Interviewer: The target is a YCII-related domain-containing protein from an unclassified Chloroflexota bacterium: MTDELPPGVAIETIFVVEATYGPDAAERRRPVRAEHLARIARLRDEGIVLEAGGYLDFSTALMLVRAPDADAALALFADDVYLRTGVWTELRARPLGRVVRG

The starting antibody Fv is: VH: QVQLVQSGAEVKETGESLNISCKVSGNSFAYHYISWVRQMPGNGLEWMGRILARNSETNYRPSFQGHVTISADKSTSTAYLQWRSLKASDTAMYYCARIGFGGGILRRGQDNLAIWGQGTMVTVSS VL: EIVMTQSPLTLPVTPGAPASISCRSSQSLLYLNGKNYLDWYLQKPGQSPQLLIYLASKRASGVPDRFSGSGSGTDFTLKISRVEAEDVGVYYCMQSLTPYDFGQGTRLEIK

Backbone model:
Amino acid sequence: MTDELPPGVAIETIFVVEATYGPDAAERRRPVRAEHLARIARLRDEGIVLEAGGYLDFSTALMLVRAPDADAALALFADDVYLRTGVWTELRARPLGRVVRG
Amino acid sequence: QVQLVQSGAEVKETGESLNISCKVSGNSFAYHYISWVRQMPGNGLEWMGRILARNSETNYRPSFQGHVTISADKSTSTAYLQWRSLKASDTAMYYCARIGFGGGILRRGQDNLAIWGQGTMVTVSS
Amino acid sequence: EIVMTQSPLTLPVTPGAPASISCRSSQSLLYLNGKNYLDWYLQKPGQSPQLLIYLASKRASGVPDRFSGSGSGTDFTLKISRVEAEDVGVYYCMQSLTPYDFGQGTRLEIK
């Protein structure tokens, strides 16, 4: 069985970094949110972060990133002020096959 | 299983230049800060600075600013500590170090120096 | 820069006895998230430093439970409940709140 793609379609391997919000995240992020968003904006400008956002129920945030492996994807956020201050308590990275134009 | 392998011991004279290296295994070198730590004979550990190779961001302890240069080569996964002109007081053991992640999960407070190179002894005679 | 001060600087211990090492910081290491950014390292003779304790009280992987850390703010303690011969070396505290300042070290010796 061949696993061929339609013309003009390609699959790019990227990583989804899932961040778990800690308790009282909406309140806790207030003093550090500008610094965090500026960092996300810089990573987006570099072409590393493709999309970033948090579920509005404050369960999880997602960052879609270009990285060579899960370890590198996690490393992109090791210095993030959200992780250091407890707005996020934990990060996990999983590979994702992104459908793109070929 | 990331390993940091440093270049061999050096015996130098005052005024000579020197470049010592730290090669990092695996595919994620460019994405992690590599720190350099000095240990003078009979003395404790002293953090010197660090580099993030992905964007060349470099941070120095102020006392080392201008005395040493920290650099990296992404194509060889190697960080460097460089002197233009060695002094006798540069005689020390030098370590490179990196943070460690457990099990593909990053939790807050796991940004400590968990992975160390074997050290490079530098001896500078006057 | 945060000044890290350890005591004692040399600690001779009888095998099997407890040991206690103190570390003080010039600034609070307790951050807004309720965590203390204080690590402990052991450097055995002829070896690279190895992480023992992080966040003041959490043992690194593979560290025996005879090692424990405690303290908050500016005062921290590392305890070894029963010293073994393999525990000989120099112990360093390190602040990890801002890139890194080490204490001057405590040399643990078997007497």
């Amino acid at each position: 069985m061949t696993d061929e793609l339609p013309p003009g379609v390609a699959i790019e391997t990227i990583f989804v970094v899932e961040a778990t919000y800690g308790p009282d995240a909406a309140e806790r992020r207030r003093p550090v949110r500008a610094e965090h968003l500026a960092r996300i904006a810089r990573l987006r400008d570099e072409g590393i972060v493709l999309e970033a956002g948090g579920y509005l129920d404050f369960s999880t945030a997602l960052m879609l990133v270009r990285a060579p492996d899960a370890d590198a994807a996690l490393a992109l956020f090791a210095d993030d002020v959200y992780l250091r201050t407890g707005v996020w308590t934990e990060l996990r990275a999983r590979p994702l096959g992104r459908v793109v134009r070929g | 299983q990331v390993q940091l392998v440093q270049s061999g011991a050096e015996v130098k004279e005052t005024g000579e230049s020197l470049n010592i290296s730290c090669k990092v295994s695996g595919n994620s070198f460019a994405y992690h800060y590599i720190s350099w730590v000095r240990q003078m004979p009979g003395n404790g550990l002293e953090w010197m600075g660090r580099i993030l190779a992905r964007n060349s961001e470099t941070n120095y302890r102020p006392s080392f600013q201008g005395h040493v240069t920290i650099s990296a080569d992404k194509s060889t996964s190697t960080a460097y500590l460089q002197w233009r002109s060695l002094k006798a007081s540069d005689t020390a053991m030098y370590y490179c170090a990196r943070i460690g992640f457990g099990g593909g999960i990053l939790r807050r407070g796991q940004d400590n120096l968990a992975i160390w190179g074997q050290g490079t002894m530098v001896t500078v005679s006057s | 820069e945060i000044v890290m001060t350890q005591s004692p600087l040399t600690l001779p211990v009888t095998p099997g006895a407890p040991a206690s090492i103190s570390c003080r910081s010039s600034q609070s290491l307790l951050y807004l998230n309720g965590k203390n950014y204080l690590d402990w390292y052991l450097q055995k003779p002829g070896q690279s430093p190895q992480l023992l304790i992080y966040l003041a009280s959490k043992r690194a992987s593979g560290v025996p439970d005879r090692f424990s850390g405690s303290g908050s703010g500016t005062d921290f303690t590392l305890k070894i409940s029963r010293v073994e011969a393999e525990d000989v070396g120099v112990y360093y505290c390190m602040q990890s709140l801002t890139p890194y300042d080490f204490g001057q070290g405590t040399r643990l010796e078997i007497k």

Where do they meet?

Designer: Mainly at the target's helix around Asp71 and strand around Leu91. CDR-H1 lies along the helix, while CDR-H3 spans both. H: and L: mark the antibody's heavy and light chains, each numbered sequentially; unprefixed residues are the target's. All structures and binding effects here are computed predictions, not measurements.

Interviewer: What does H:R54N/L:L97P do?

Designer: The modelled interface deteriorates sharply, leaving no reliable pose. H:Arg54 in CDR-H2 pairs with Glu46 and rests against Leu76, whereas L:Leu97 in CDR-L3 makes no lasting contact. Asparagine lacks arginine's reach and charge, but proline could also distort its loop, so either may be responsible.

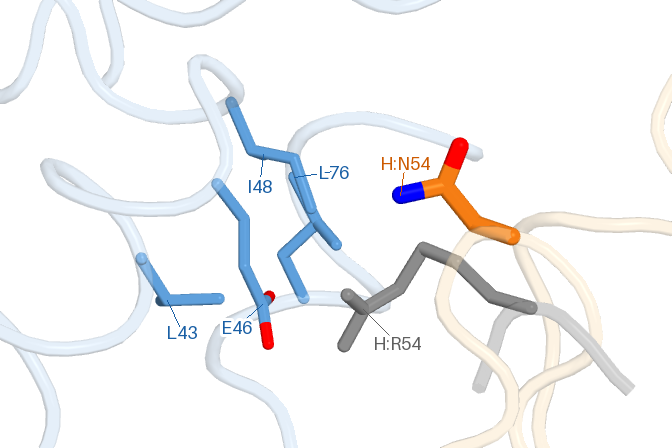
H:R54N near Glu46 and Leu76, with the old side chain gray, the new one orange and target residues blue. Only one of the repeated predictions is pictured each time, with dashes for its possible hydrogen bonds; the text goes by what most predictions agree on, which may be fewer bonds.

Interviewer: And H:G104F/L:N33D?

Designer: The modelled interface improves, and this design becomes the incumbent, the best so far. H:Gly104 in CDR-H3 only grazes the target; phenylalanine packs against Ala70 and forms a backbone hydrogen bond with Ala93. L:Asp33 in CDR-L1 stays peripheral, near Arg28 and Arg84. H:Ser28 gains packing on Asp71, while H:Tyr33 loses its hydrogen bond to Asp79. The ring plausibly covers exposed hydrophobic surface, though neither substitution is tested alone.

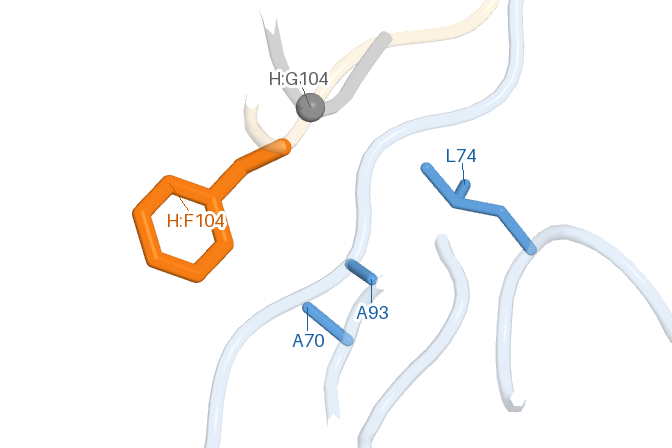
H:G104F with Ala70, Leu74 and Ala93.

Interviewer: What about H:H32Y?

Designer: It is predicted to be severely damaging. H:His32 in CDR-H1 hydrogen-bonds to Asp71 and lies against it and Ala75. Tyrosine yields no dependable pose, perhaps because it is too long for that space.

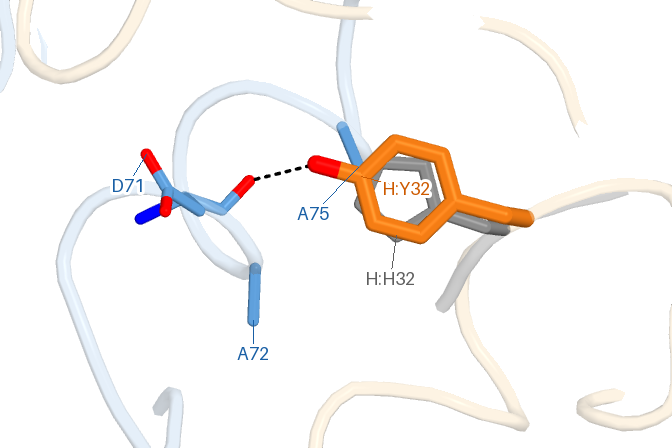
H:H32Y with Asp71, Ala72 and Ala75.

Interviewer: How does H:L106W fare?

Designer: It is expected to be a much weaker binder, with no credible placement. H:Leu106 in CDR-H3 nestles among Leu74, Ala78, Leu83 and Leu91, hydrogen-bonding to Leu91 backbone to backbone. Tryptophan probably overfills this hydrophobic pocket.

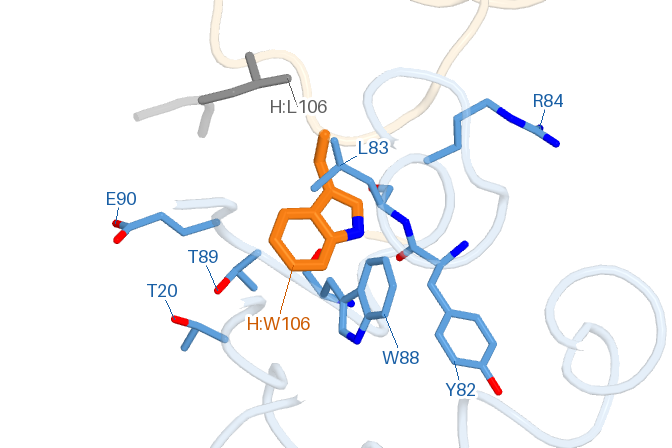
H:L106W laid onto the earlier design's pose, near Tyr82, Leu83 and Trp88.

Interviewer: And H:Y31L?

Designer: The modelled interface deteriorates badly. H:Tyr31 in CDR-H1 covers Pro68, Ala72 and Leu76, and with leucine no convincing pose emerges. Hydrophobicity alone seems unable to replace a broad, flat ring.

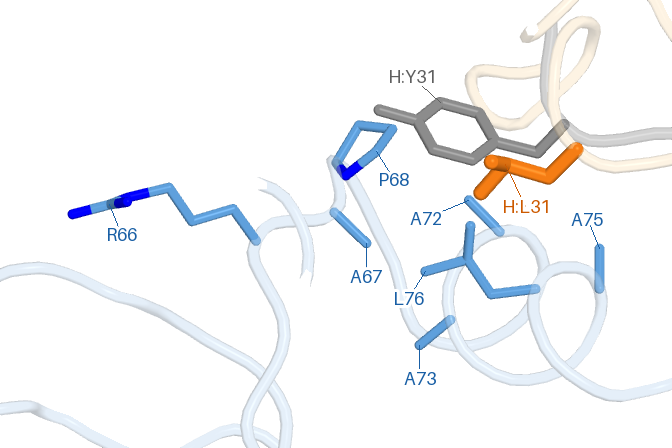
H:Y31L laid onto the earlier design's pose, near Pro68, Ala72 and Leu76.

Interviewer: What happens with L:Y37F?

Designer: It is predicted to be advantageous and joins H:G104F/L:N33D in the incumbent. L:Tyr37 in CDR-L1 only brushes Arg84, and phenylalanine makes no persistent contact. However, H:Arg108 gains hydrogen bonds to the backbone of Leu83 and Arg84, while L:Tyr31 stops packing on Arg84. The benefit looks indirect: removing the hydroxyl may let CDR-H3 settle better.

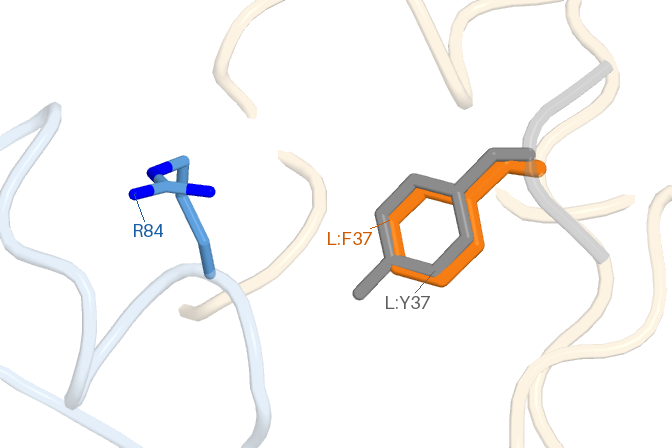
L:Y37F with Arg84.

Interviewer: What does H:H32Y do on this background?

Designer: The modelled interface again deteriorates steeply. Histidine's hold on Asp71 and Ala75 gives way to no trustworthy pose, so the light-chain change does not appear to help tyrosine fit.

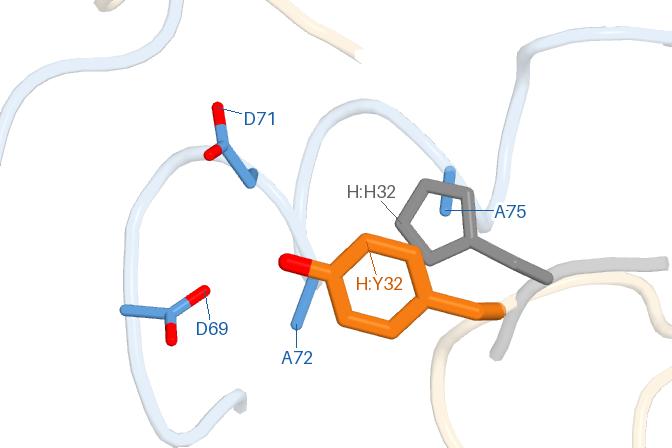
H:H32Y with Asp69, Asp71, Ala72 and Ala75.

Interviewer: And H:H32L?

Designer: A weaker binder is expected, though the drop is smaller than with tyrosine. Leucine keeps Ala75 but loses the hydrogen bond and packing with Asp71. H:Asn27 picks up Asp69, H:Tyr31 trades Pro68 for Ala75, and H:Arg54 leaves Leu76. The position seems to need both compactness and a polar group.

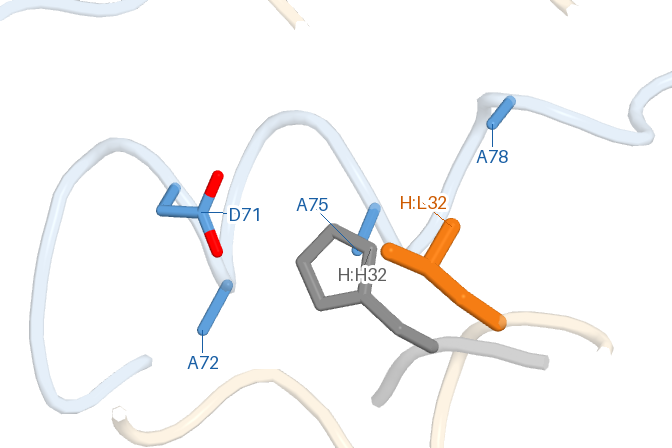
H:H32L with Asp71, Ala72, Ala75 and Ala78.

Interviewer: What about H:R98K?

Designer: It is predicted to be tolerated, without displacing the incumbent. H:Arg98 in CDR-H3 forms a salt bridge with Asp71, which the shorter lysine does not sustain. That bridge appears dispensable, at least with a positive charge still present.

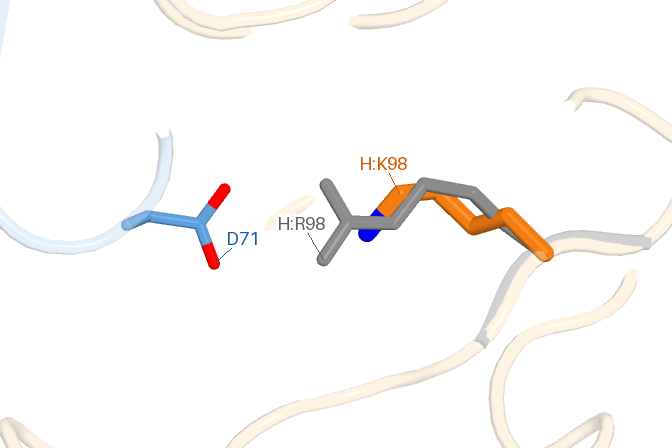
H:R98K with Asp71.

Interviewer: How about H:I105T/L:L32S?

Designer: The modelled interface holds about level, so the incumbent stays. H:Ile105 in CDR-H3 lies against Glu90 and Arg92; threonine keeps only Glu90. H:Arg107 also loses its like-charge proximity to Arg92, possibly offsetting the lost packing. In CDR-L1, L:Ser32 skims Arg28 just as leucine does.

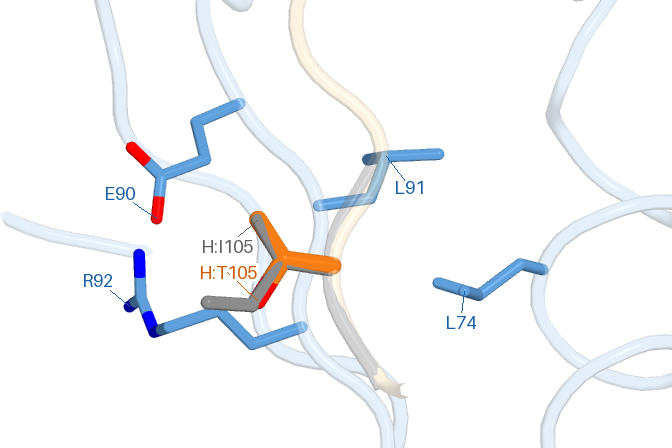
H:I105T with Glu90, Leu91 and Arg92.

Interviewer: And H:E57N/H:I105T?

Designer: This pair is also predicted to be tolerated, with no gain. Neither residue at H:57 in CDR-H2 engages the target steadily. Threonine again keeps Glu90 alone, H:Arg107 is no longer near Arg92, and H:Tyr33 comes off Asp79. Packing on Arg92 and Asp79 seems to matter little.

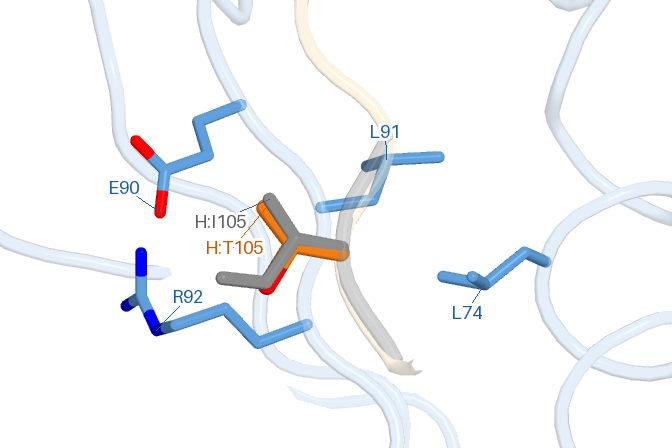
H:I105T with Leu74, Glu90 and Arg92.

Interviewer: What comes of L:L32S/L:G34E?

Designer: Predicted binding is essentially unchanged, and the incumbent stands. L:Ser32 hydrogen-bonds to Arg28, which leucine merely grazes, while L:34 makes no stable contact as glycine or glutamate. An exposed hydrogen bond may gain little over bonding to water.

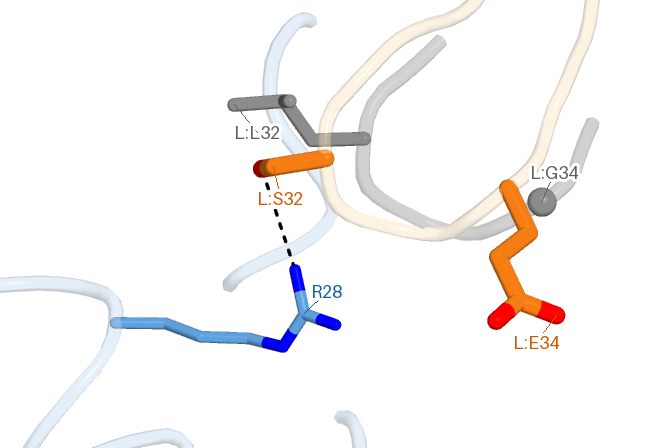
L:L32S/L:G34E with Arg28.

Interviewer: And H:H32Y/H:I105T?

Designer: A far weaker binder is expected. Here tyrosine does find a pose, retaining histidine's contacts with Asp71 and Ala75, and threonine keeps Glu90 but not Arg92. H:Arg98 loses its bridge to Asp71, while H:Arg50 gains one to Asp79. Since H:R98K loses the same bridge harmlessly, the contacts do not explain the decline. The other designs point to tyrosine.

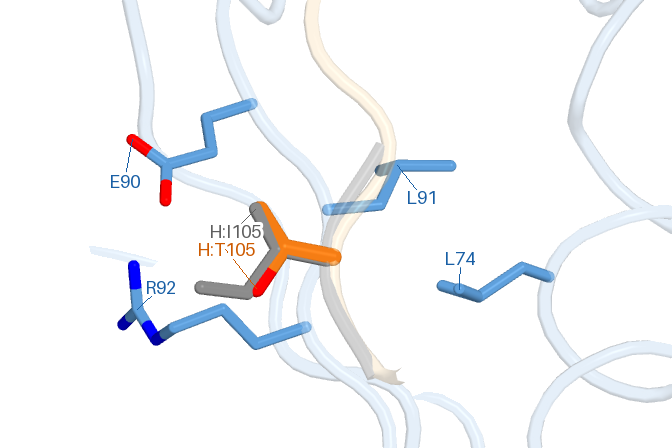
H:I105T with Glu90, Leu91 and Arg92.

Interviewer: What about H:H32Y/L:G34E?

Designer: It is predicted to be highly damaging. Tyrosine keeps histidine's contacts and adds a hydrogen bond to Asp71's backbone, while L:Glu34 just reaches Arg28. L:Phe37 meets Arg84, H:Arg54 is no longer close to Arg39, and H:Arg98 again loses Asp71. Added contacts need not mean a better fit.

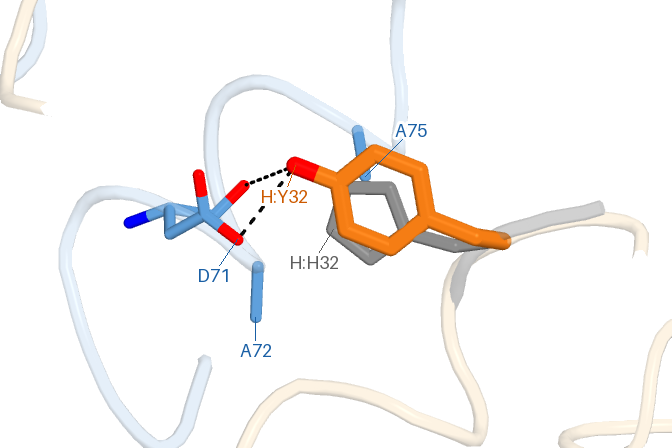
H:H32Y with Asp71, Ala72 and Ala75.

Interviewer: And H:H32Y/L:L32S?

Designer: The modelled interface deteriorates drastically. No reliable pose remains to replace histidine's bond to Asp71 or leucine's light touch on Arg28. Serine is tolerated in other pairs, making tyrosine the likely cause.

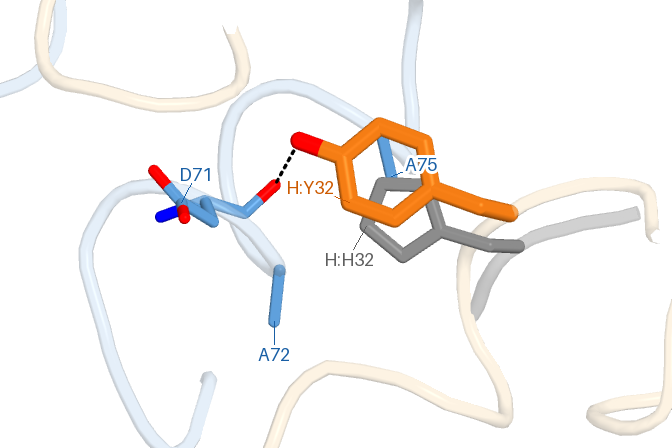
H:H32Y with Asp71, Ala72 and Ala75.

Interviewer: How does H:H32Y/H:N55D fare?

Designer: It is expected to be a much weaker binder, without a settled pose. H:Asn55 in CDR-H2 has no regular target contact to lose. Replacing the histidine beside Asp71 could account for the result, leaving aspartate's own effect unknown.

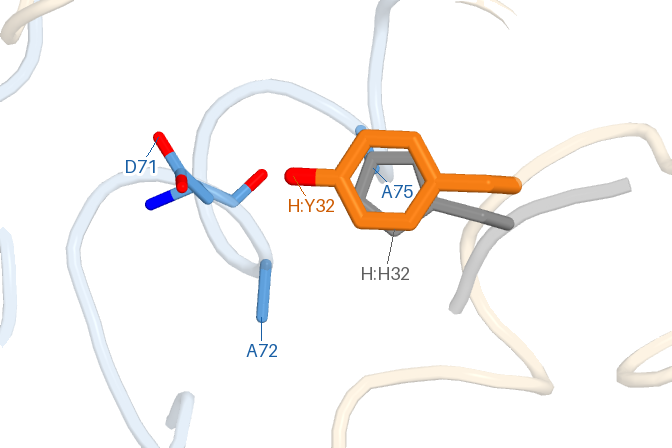
H:H32Y with Asp71, Ala72 and Ala75.

Interviewer: What does H:Y31E do?

Designer: It is predicted to be very damaging, and no convincing complex forms. Glutamate would bring charge to the nonpolar patch of Pro68, Ala72 and Leu76. Since leucine also fares poorly, the missing ring is the likely common problem.

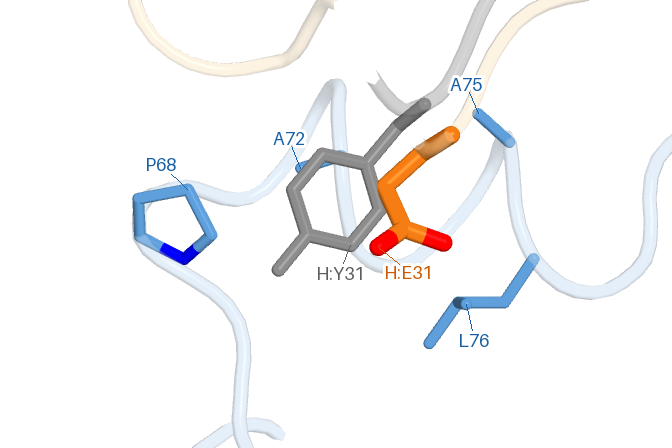
H:Y31E with Pro68, Ala72, Ala75 and Leu76.

Interviewer: And H:S28W?

Designer: The modelled interface deteriorates greatly, with no dependable pose. H:Ser28 in CDR-H1 hydrogen-bonds to Asp71 and sits against it and Ala72. Tryptophan removes the hydroxyl and probably crowds the start of the helix.

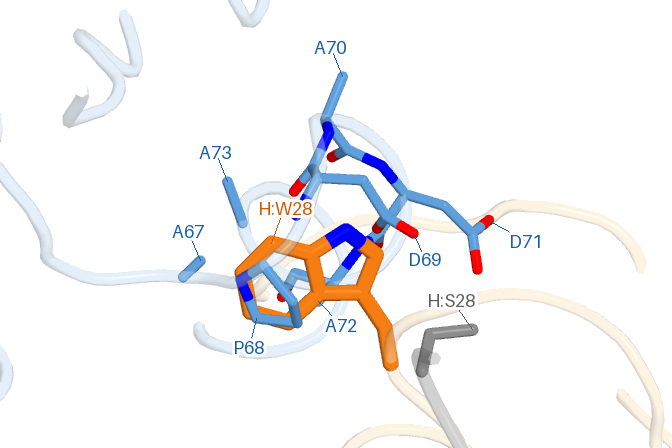
H:S28W laid onto the earlier design's pose, near Asp69, Asp71 and Ala72.

Interviewer: Which design comes out best overall?

Designer: H:G104F/L:N33D/L:Y37F, expected to be a far stronger binder than the start, although confidence in its modelled interface is only moderate. Its sequence is: VH: QVQLVQSGAEVKETGESLNISCKVSGNSFAYHYISWVRQMPGNGLEWMGRILARNSETNYRPSFQGHVTISADKSTSTAYLQWRSLKASDTAMYYCARIGFGGFILRRGQDNLAIWGQGTMVTVSS VL: EIVMTQSPLTLPVTPGAPASISCRSSQSLLYLDGKNFLDWYLQKPGQSPQLLIYLASKRASGVPDRFSGSGSGTDFTLKISRVEAEDVGVYYCMQSLTPYDFGQGTRLEIK

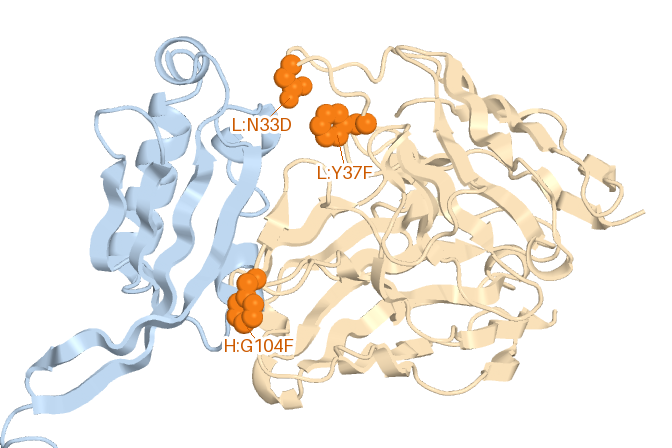
The final complex, with the target pale blue, the binder pale orange and side chains that differ from the start as orange spheres.

Interviewer: So what does this target want from a binder?

Designer: Along the helix, the predictions favor small, polar H:Ser28 and compact H:His32 bonding to Asp71, with aromatic H:Tyr31 covering Pro68, Ala72 and Leu76. Near the strand, they favor a leucine-sized side chain at H:106 and backbone pairing with Leu91 and Ala93. Phenylalanine at H:104 and aspartate at L:33 are favored as a pair. Phenylalanine at L:37 helps, apparently by letting H:Arg108 bond to the target's backbone. H:Arg54 opposite Glu46 is worth keeping, though its role is not isolated.

There is latitude at H:57, H:98, H:105, L:32 and L:34, but no predicted gain from the substitutions tried. The predictions argue against adding bulk at H:28, H:32 or H:106, making H:32 nonpolar, or removing the ring at H:31.